A greasy surface with exposed backbone beside it poses a double problem: a binder must cover nonpolar side chains without leaving buried polar groups short of hydrogen-bond partners. The target here, a Brassicaceae protein of the pollen Ole e 1 allergen and extensin family, offers such a site, built from β-strands, loops and a helix rich in leucine and isoleucine.

Target sequence: MLKPNVFLLYMFLIIASLYSISHSLSLLGFQINIRGIVRCSLTGDPNAPPVSGSVVNLVCANETTNLSGVLTDPTGAFNFTLKFSDTLLYDPSYCVVEANLPAGNCSLSPPNGTLTATVKLVNVFVTSALVTLNCITGPFVQN

Starting binder, an 87-residue minibinder: QKLLTLSLNYEGYDLNNGKEMMKAILVAIAAAIAMRLFEPGKKIDIEEIEKLVDEKFDEIKDFKGDPEDYKKMAEILEEVVEELLNN

Backbone model:
């Protein structure tokens, strides 16, 4: 079947047949903003202390959208921003956020070295130039 | 033209719920296009856009993320924007 790059071409060919819409779409940016907090717990305890300096990755079933290297701050917080303006690629495949442990003051060591959290949509911020999907992670738990 | 900011509440939507996520994306894109194409002062009716997307999206039985599904999304977008422009 068709691959993601062919999907993007397919989407643009169909949309470009809409002469007034094609001009508007060529200037529209897309981004996803994902935020959350990593805590020192294998079970998602909301009262556990935050983990500073954990490496947080976005991992998707279509590995072309994996993002790595975001560090949690002193409050345990992190923020991804994924922009699609260059590739115009959006893939709704299954994605999770993984956080590395041990890290910072947290000595817990999950079986695969990571905690995992799901991602949930909170709202969509819309302007004439940009669509932003604002998301938050659920609790981080061992695999 | 002044930039209008809209915040569409999708509380509880899972990012991996393909059908509902794609509906939210279609509504957002249609609203953004409307902001560009409508005359200054014309109100963007988000509820009307959501209704149109829902009506047309019900024809997609299984969203698998393959190219045919995305083709259907583009067709829905075209139809929704055309209806908005004709009003």
């Amino acid at each position: 079947m068709l691959k993601p790059n062919v999907f993007l071409l397919y989407m643009f060919l169909i949309i470009a047949s809409l002469y007034s819409i094609s001009h508007s779409l060529s200037l529209l940016g897309f981004q996803i903003n994902i935020r959350g907090i990593v805590r020192c717990s294998l079970t998602g305890d909301p009262n556990a202390p935050p983990v500073s300096g954990s490496v947080v990755n976005l991992v998707c079933a279509n590995e072309t959208t994996n993002l790595s290297g975001v560090l949690t701050d002193p409050t345990g917080a992190f923020n991804f921003t994924l922009k699609f303006s260059d590739t115009l690629l959006y893939d709704p495949s299954y994605c999770v956020v993984e956080a590395n442990l041990p890290a910072g003051n947290c000595s817990l060591s999950p079986p695969n070295g990571t905690l995992t959290a799901t991602v949930k949509l909170v709202n969509v911020f819309v302007t004439s130039a940009l669509v932003t999907l604002n998301c938050i992670t659920g609790p981080f738990v061992q695999n | 033209q002044k930039l209008l900011t809209l915040s569409l509440n999708y509380e509880g939507y899972d990012l991996n719920n393909g059908k509902e996520m794609m509906k939210a994306i279609l509504v957002a894109i249609a609203a953004a296009i409307a902001m560009r194409l409508f005359e200054p002062g014309k109100k963007i009716d988000i509820e009307e856009i959501e209704k149109l997307v829902d009506e047309k999206f019900d024809e997609i039985k299984d969203f698998k993320g393959d190219p045919e599904d995305y083709k259907k999304m583009a067709e829905i977008l075209e139809e929704v924007v055309e209806e908005l422009l004709n009003n």

The binder's first strand pairs with the target strand around Val124, while its first and third helices lie against hydrophobic side chains. Each mutant is compared with the parent, the best design up to that point. All structures and effects come from computation, not from experiment.

## Mutant 1

What does Ala32Ile, in the binder's first helix, do to the interface?

Result: The modelled interface deteriorates, and the parent stays. Ala32 rests against the target's Leu28, whereas the isoleucine mutant cannot be placed with confidence. The space may suit a methyl group better than a bulky, β-branched side chain.

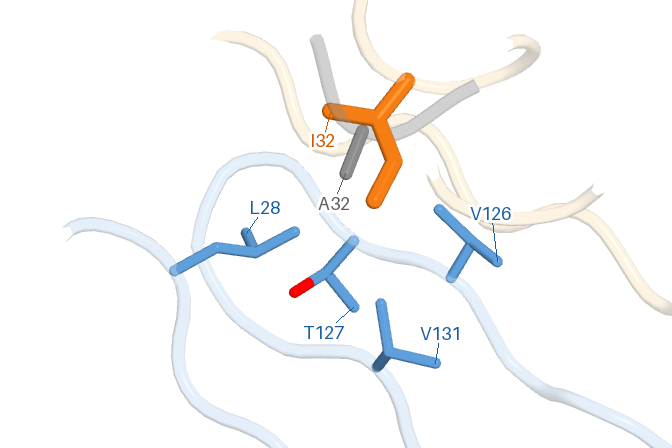
Ala32Ile near target Leu28, Val126, Thr127 and Val131, with the old side chain gray, the new one orange and target residues blue. In every panel, a dashed line is a polar contact in that particular model; the text follows the consensus of the predictions, so the two can differ.

## Mutant 2

How does the binder fare with Tyr70Asn and Ala74Gly in its third helix?

Result: The pair is predicted to be tolerated, ranking about level, and is not kept. Tyr70 lay against target Phe7 and Pro92, and Ala74 against target Ile14 and Ile15; neither replacement holds a steady contact. Binder Leu15 reaches target Leu121, while backbone bonds to target Leu121 and Val119 disappear. These losses cost surprisingly little, suggesting that the two helix positions are not essential.

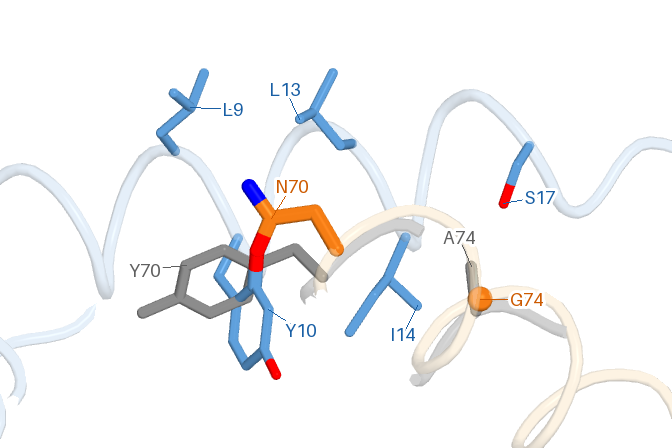
Tyr70Asn and Ala74Gly near target Tyr10, Leu13 and Ile14, with the old binder laid onto the new pose.

## Mutant 3

What follows from Leu6Ser in the first strand, together with Pro67Arg in the third helix?

Result: This mutant ranks lower and is dropped. In the parent, Leu6 forms a backbone hydrogen bond with target Val126, and Pro67 touches target Tyr10. No reliable pose emerges afterward. Serine might loosen the strand, or arginine might disturb a nonpolar contact, but their effects cannot be separated.

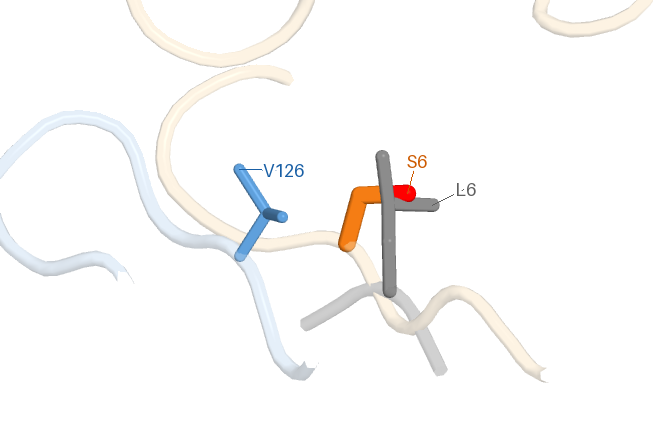
Leu6Ser beside target Val126.

## Mutant 4

How does Leu8Gln, further along the first strand, compare with the parent?

Result: It is predicted to be damaging, so leucine remains. Leu8 pairs with the backbone of target Val124 and lays its side chain over Val124 and Val126. With glutamine, the binder's position becomes uncertain. The backbone could still pair, so the likely problem is a polar amide on a patch of valines.

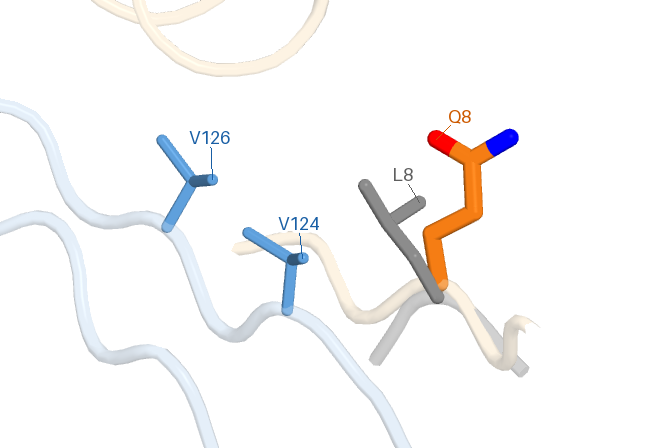
Leu8Gln beside target Val124 and Val126.

## Mutant 5

What is the effect of Asp14Gln in the binder's second strand?

Result: The mutant ranks lower and is set aside. Asp14 only grazes target Val119 and Lys120, yet replacing it leaves no dependable pose. The contacts do not explain this, though losing a negative charge near the lysine could contribute.

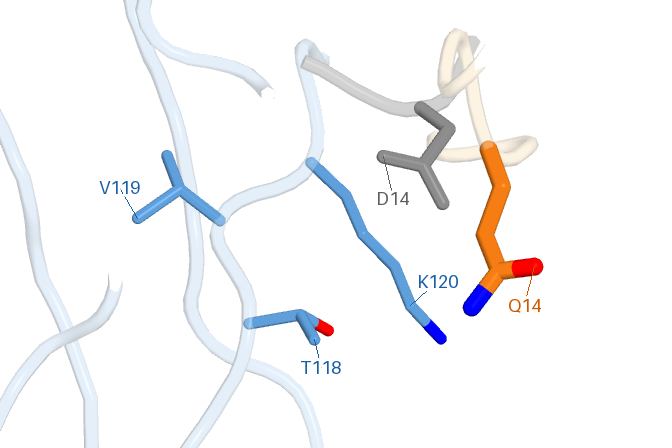
Asp14Gln near target Thr118, Val119 and Lys120.

## Mutant 6

What happens with Arg36Gln in the first helix?

Result: The modelled interface improves greatly, and this mutant becomes the parent. Arg36 hydrogen-bonded to the backbone of target Ser24, Leu27 and Ser128. Gln36 gives up Leu27, keeps the other backbone bonds and adds a bond to the Ser24 side chain. Elsewhere, binder Tyr13 stops resting on target Leu121. A shorter, neutral amide that both donates and accepts hydrogen bonds probably fits between these serines better than a charged group.

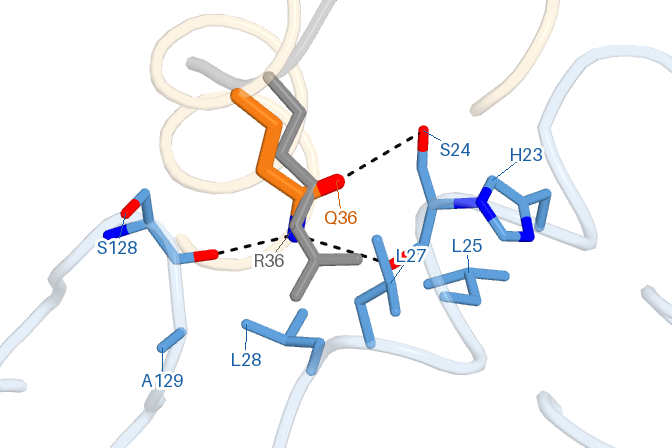
Arg36Gln among target Ser24, Leu27, Leu28 and Ser128.

## Mutant 7

Where does Ser7Gln, in the first strand, leave the design?

Result: It ranks higher and is carried forward. Ser7 scarcely reached target Asn123 and Val124, but Gln7 lies against Asn123 and Phe125. The pose shifts, bringing binder Ile29 against target Leu28 and removing some third-helix contacts with target Phe7, Ile14 and Ile15. The longer side chain plausibly helps by covering more of the neighboring target strand.

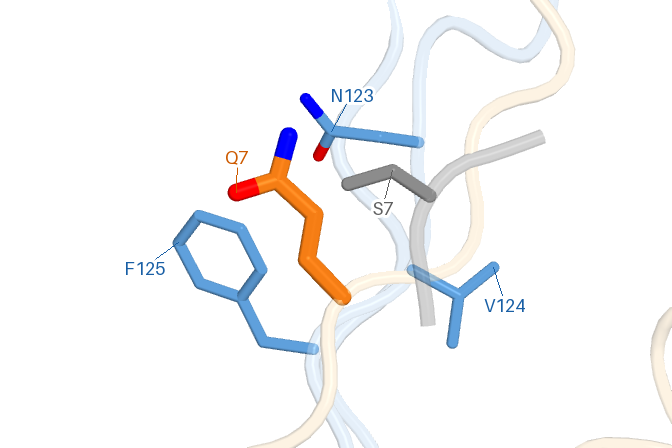
Ser7Gln near target Asn123, Val124 and Phe125, with the old binder laid onto the new pose.

## Mutant 8

What comes of making both new glutamines nonpolar, with Gln7Met and Gln36Leu?

Result: The modelled interface deteriorates sharply, and both glutamines stay. Gln7 covered target Asn123 and Phe125, and Gln36 bonded to target Ser24 and Ser128; the mutant has no trustworthy pose. Leucine's side chain cannot make those hydrogen bonds, a plausible cause, although methionine may share the blame.

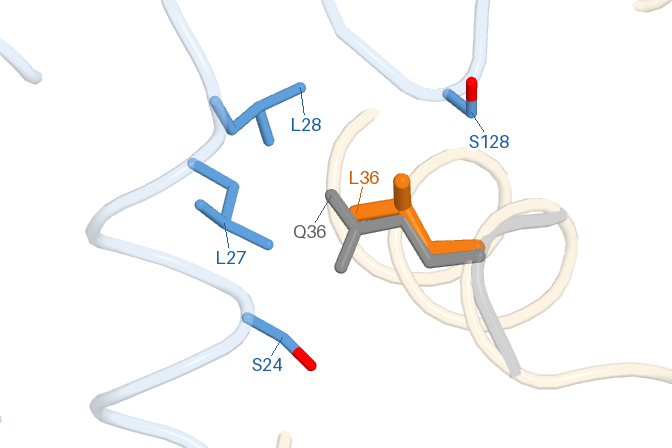
Gln36Leu near target Ser24, Leu27, Leu28 and Ser128, with the mutant laid onto the parent's pose.

## Mutant 9

How do Leu3Glu, in the binder's opening loop, and Leu6Ile, in the first strand, fare together?

Result: The ranking is essentially unchanged, and the parent stays. Leu3 merely brushed target Thr127 and Ser128, while Glu3 touches and hydrogen-bonds to Thr127. Ile6 preserves the backbone bond to target Val126, as expected of a residue comfortable in strands. The added bond brings no net gain, perhaps because it competes with water.

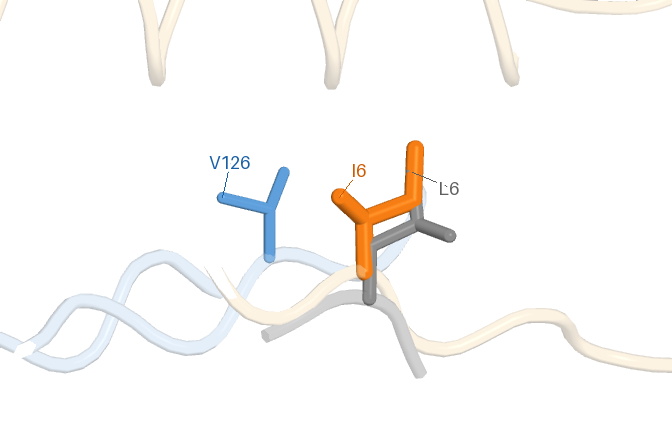
Leu6Ile beside target Val126.

## Mutant 10

What does Glu78Thr do in the third helix?

Result: The mutation is predicted to be damaging and is discarded. In this parent, Glu78 touches target Tyr19 and hydrogen-bonds to both the backbone and side chain of Ser20. Thr78 only rests on target Ile21. Threonine is probably too short to reach the same partners, and it is also less suited to a helix.

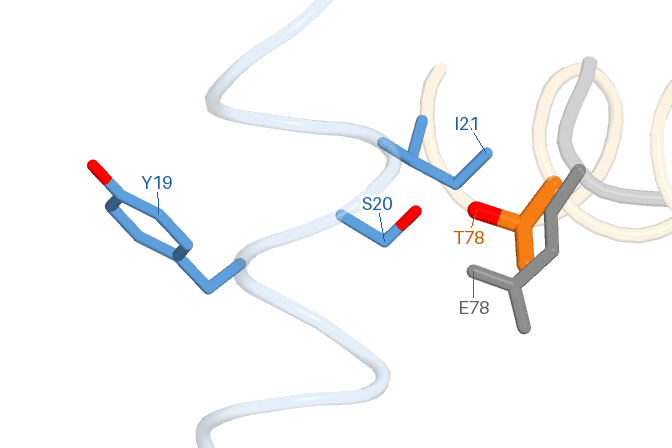
Glu78Thr near target Tyr19, Ser20 and Ile21.

## Mutant 11

What happens when Leu3Glu is combined with Tyr13Ile in the second strand?

Result: The modelled interface improves, and both mutations enter the parent. Tyr13 had no steady contact by this stage, whereas Ile13 pairs with the backbone of target Leu121 and leans on its side chain. Glu3 holds no lasting contact, in place of leucine's marginal ones. As the pose shifts, binder Leu15 meets target Ile32, and binder Gln36 trades its bonds with target Ser24 for one to the Ser26 backbone. Isoleucine's hydrophobicity and strand preference offer a likely explanation, but it is not tested alone.

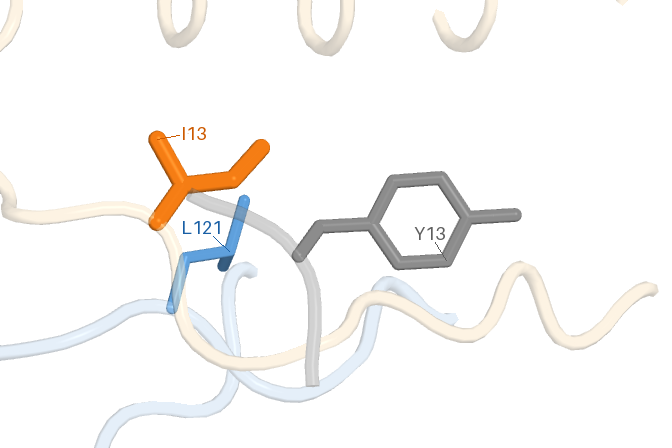
Tyr13Ile beside target Leu121, with the old binder laid onto the new pose.

## Mutant 12

How does the first helix respond to Gly18Pro?

Result: Proline is predicted to be tolerated, with no real change in rank, and is not adopted. Neither residue contacts the target steadily, though binder Pro67 and Tyr70 gain contact with target Tyr10. The position lies at the start of the helix, where proline's ring is usually easy to accommodate.

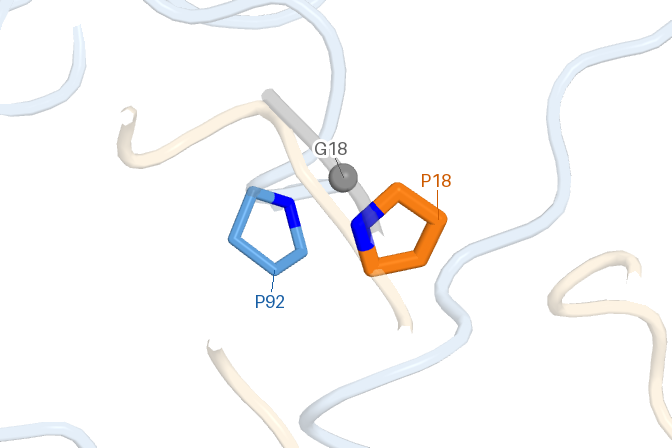
Gly18Pro near target Pro92.

## Mutant 13

What is the outcome of Asn17Leu, in the loop before the first helix, with Ala32Val?

Result: The mutant ranks far lower and is rejected. Asn17 had no steady target contact, Ala32 sat against target Leu28, and the mutant cannot be positioned reliably. Valine, like isoleucine earlier, may crowd position 32. Losing asparagine could also unsettle the start of the helix, so neither mutation can be singled out.

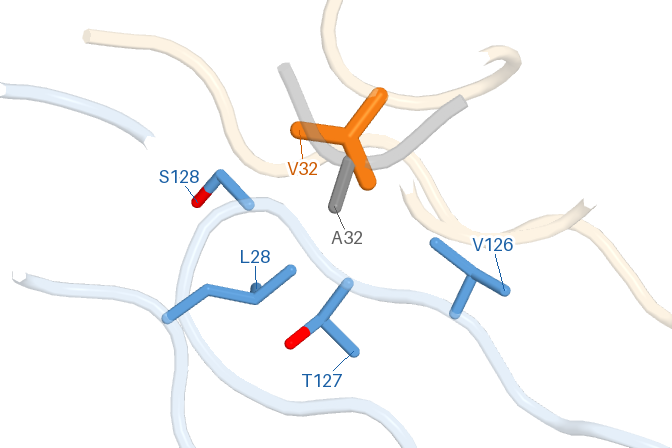
Ala32Val near target Leu28, Val126, Thr127 and Ser128.

## Mutant 14

How does the design fare with Gly18Lys in the first helix and Glu48Leu in the second?

Result: The pair is predicted to be advantageous and is carried forward. Where glycine made no steady contact, Lys18 lies along target Pro92 and hydrogen-bonds to the backbone of Asp91 and Ser93. Position 48 has no steady contact before or after. The pose shifts: binder Ile25 gains target Tyr90 and Leu133, and binder Asn16 settles against target Cys95, while Gln36 leaves target Leu25 and Ser26. Lysine's reach toward loop carbonyls may explain the gain, although Leu48 could contribute indirectly.

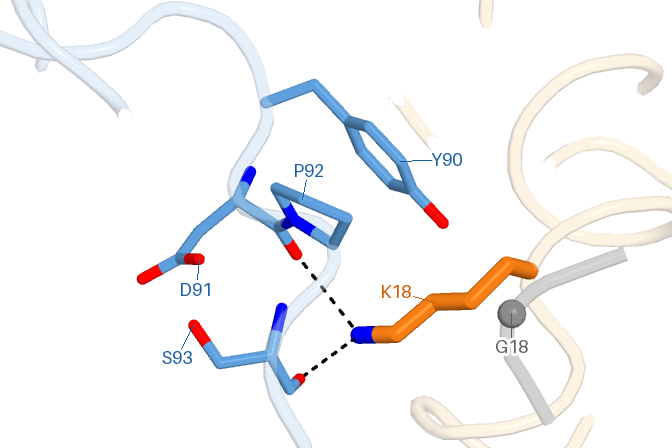
Gly18Lys beside target Tyr90, Asp91, Pro92 and Ser93.

## Mutant 15

What does Lys64Gln do in the loop before the third helix?

Result: The modelled interface holds about steady, and the parent is retained. Lys64 only skims target Pro92, and Gln64 makes no persistent contact. Exchanging polar residues at the rim apparently matters little here.

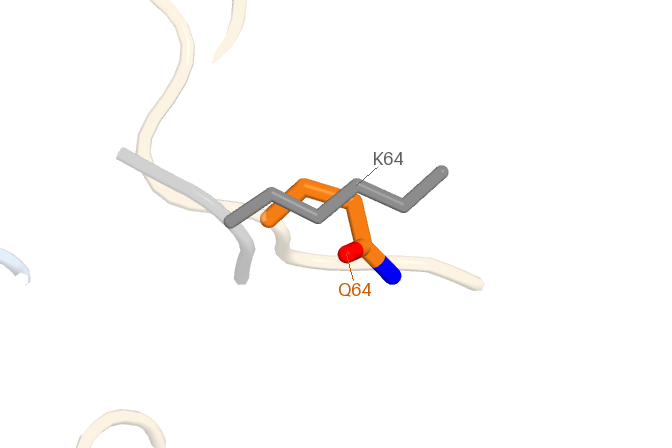
Lys64Gln, with no target residue close enough to be drawn.

## Mutant 16

What follows from Leu15Gln, in the loop after the second strand?

Result: It ranks lower, so leucine stays. Leu15 nestles against target Ile32 and Val119. Gln15 keeps the backbone pairing with Val119 but moves to target Ser93 and Thr118, adding hydrogen bonds to the backbone of Cys95 and Val119. Other polar bonds appear, including binder Asp14 to target Thr118, while binder Asn16 loses target Tyr94 and Cys95, and binder Thr5 loses target Phe125. The new bonds apparently cannot repay the lost packing.

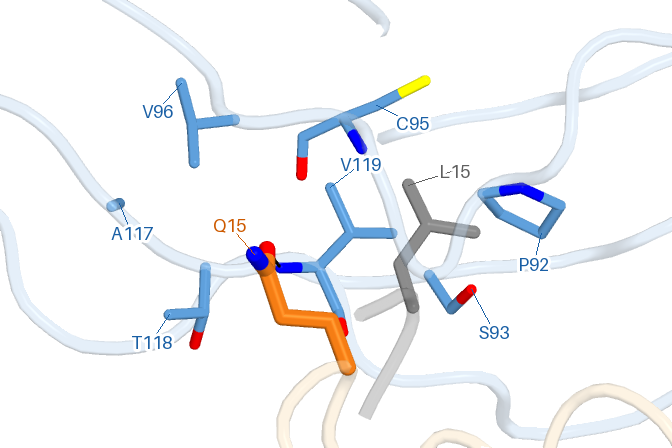
Leu15Gln near target Ser93, Cys95, Thr118 and Val119.

## What the predictions favor

The best design is mutant 14, carrying Leu3Glu, Ser7Gln, Tyr13Ile, Gly18Lys, Arg36Gln and Glu48Leu. It ranks far higher than the start, and its interface is predicted with confidence.

Final binder: QKELTLQLNYEGIDLNNKKEMMKAILVAIAAAIAMQLFEPGKKIDIELIEKLVDEKFDEIKDFKGDPEDYKKMAEILEEVVEELLNN

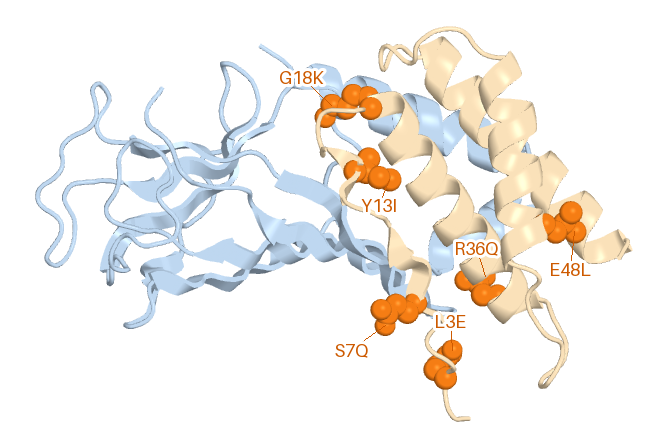
The final complex, with the target pale blue, the binder pale orange and side chains that differ from the start as orange spheres.

The predictions favor backbone pairing along target Val119 to Val126, backed by hydrophobic side chains: binder Leu8 and Tyr10 over Val124, Ile13 on Leu121, and Leu15 against Ile32 and Val119. On the first helix, binder Met21, Ile25, Ile29 and Ile33 extend the nonpolar cover, with a small alanine at position 32 facing target Leu28.

Polar side chains are favored where they reach suitable partners. The clearest cases are binder Gln36, bonded to target Ser24 and Ser128, and Gln7, lying on target Phe125. Lys18 appears to suit the target loop at Asp91 to Ser93, though its benefit is not isolated.

The models argue against glutamine at binder positions 8, 14 and 15, β-branched bulk at 32, threonine at 78, and making 7 and 36 nonpolar together. Extra hydrogen bonds are not predicted to help when they displace hydrophobic packing.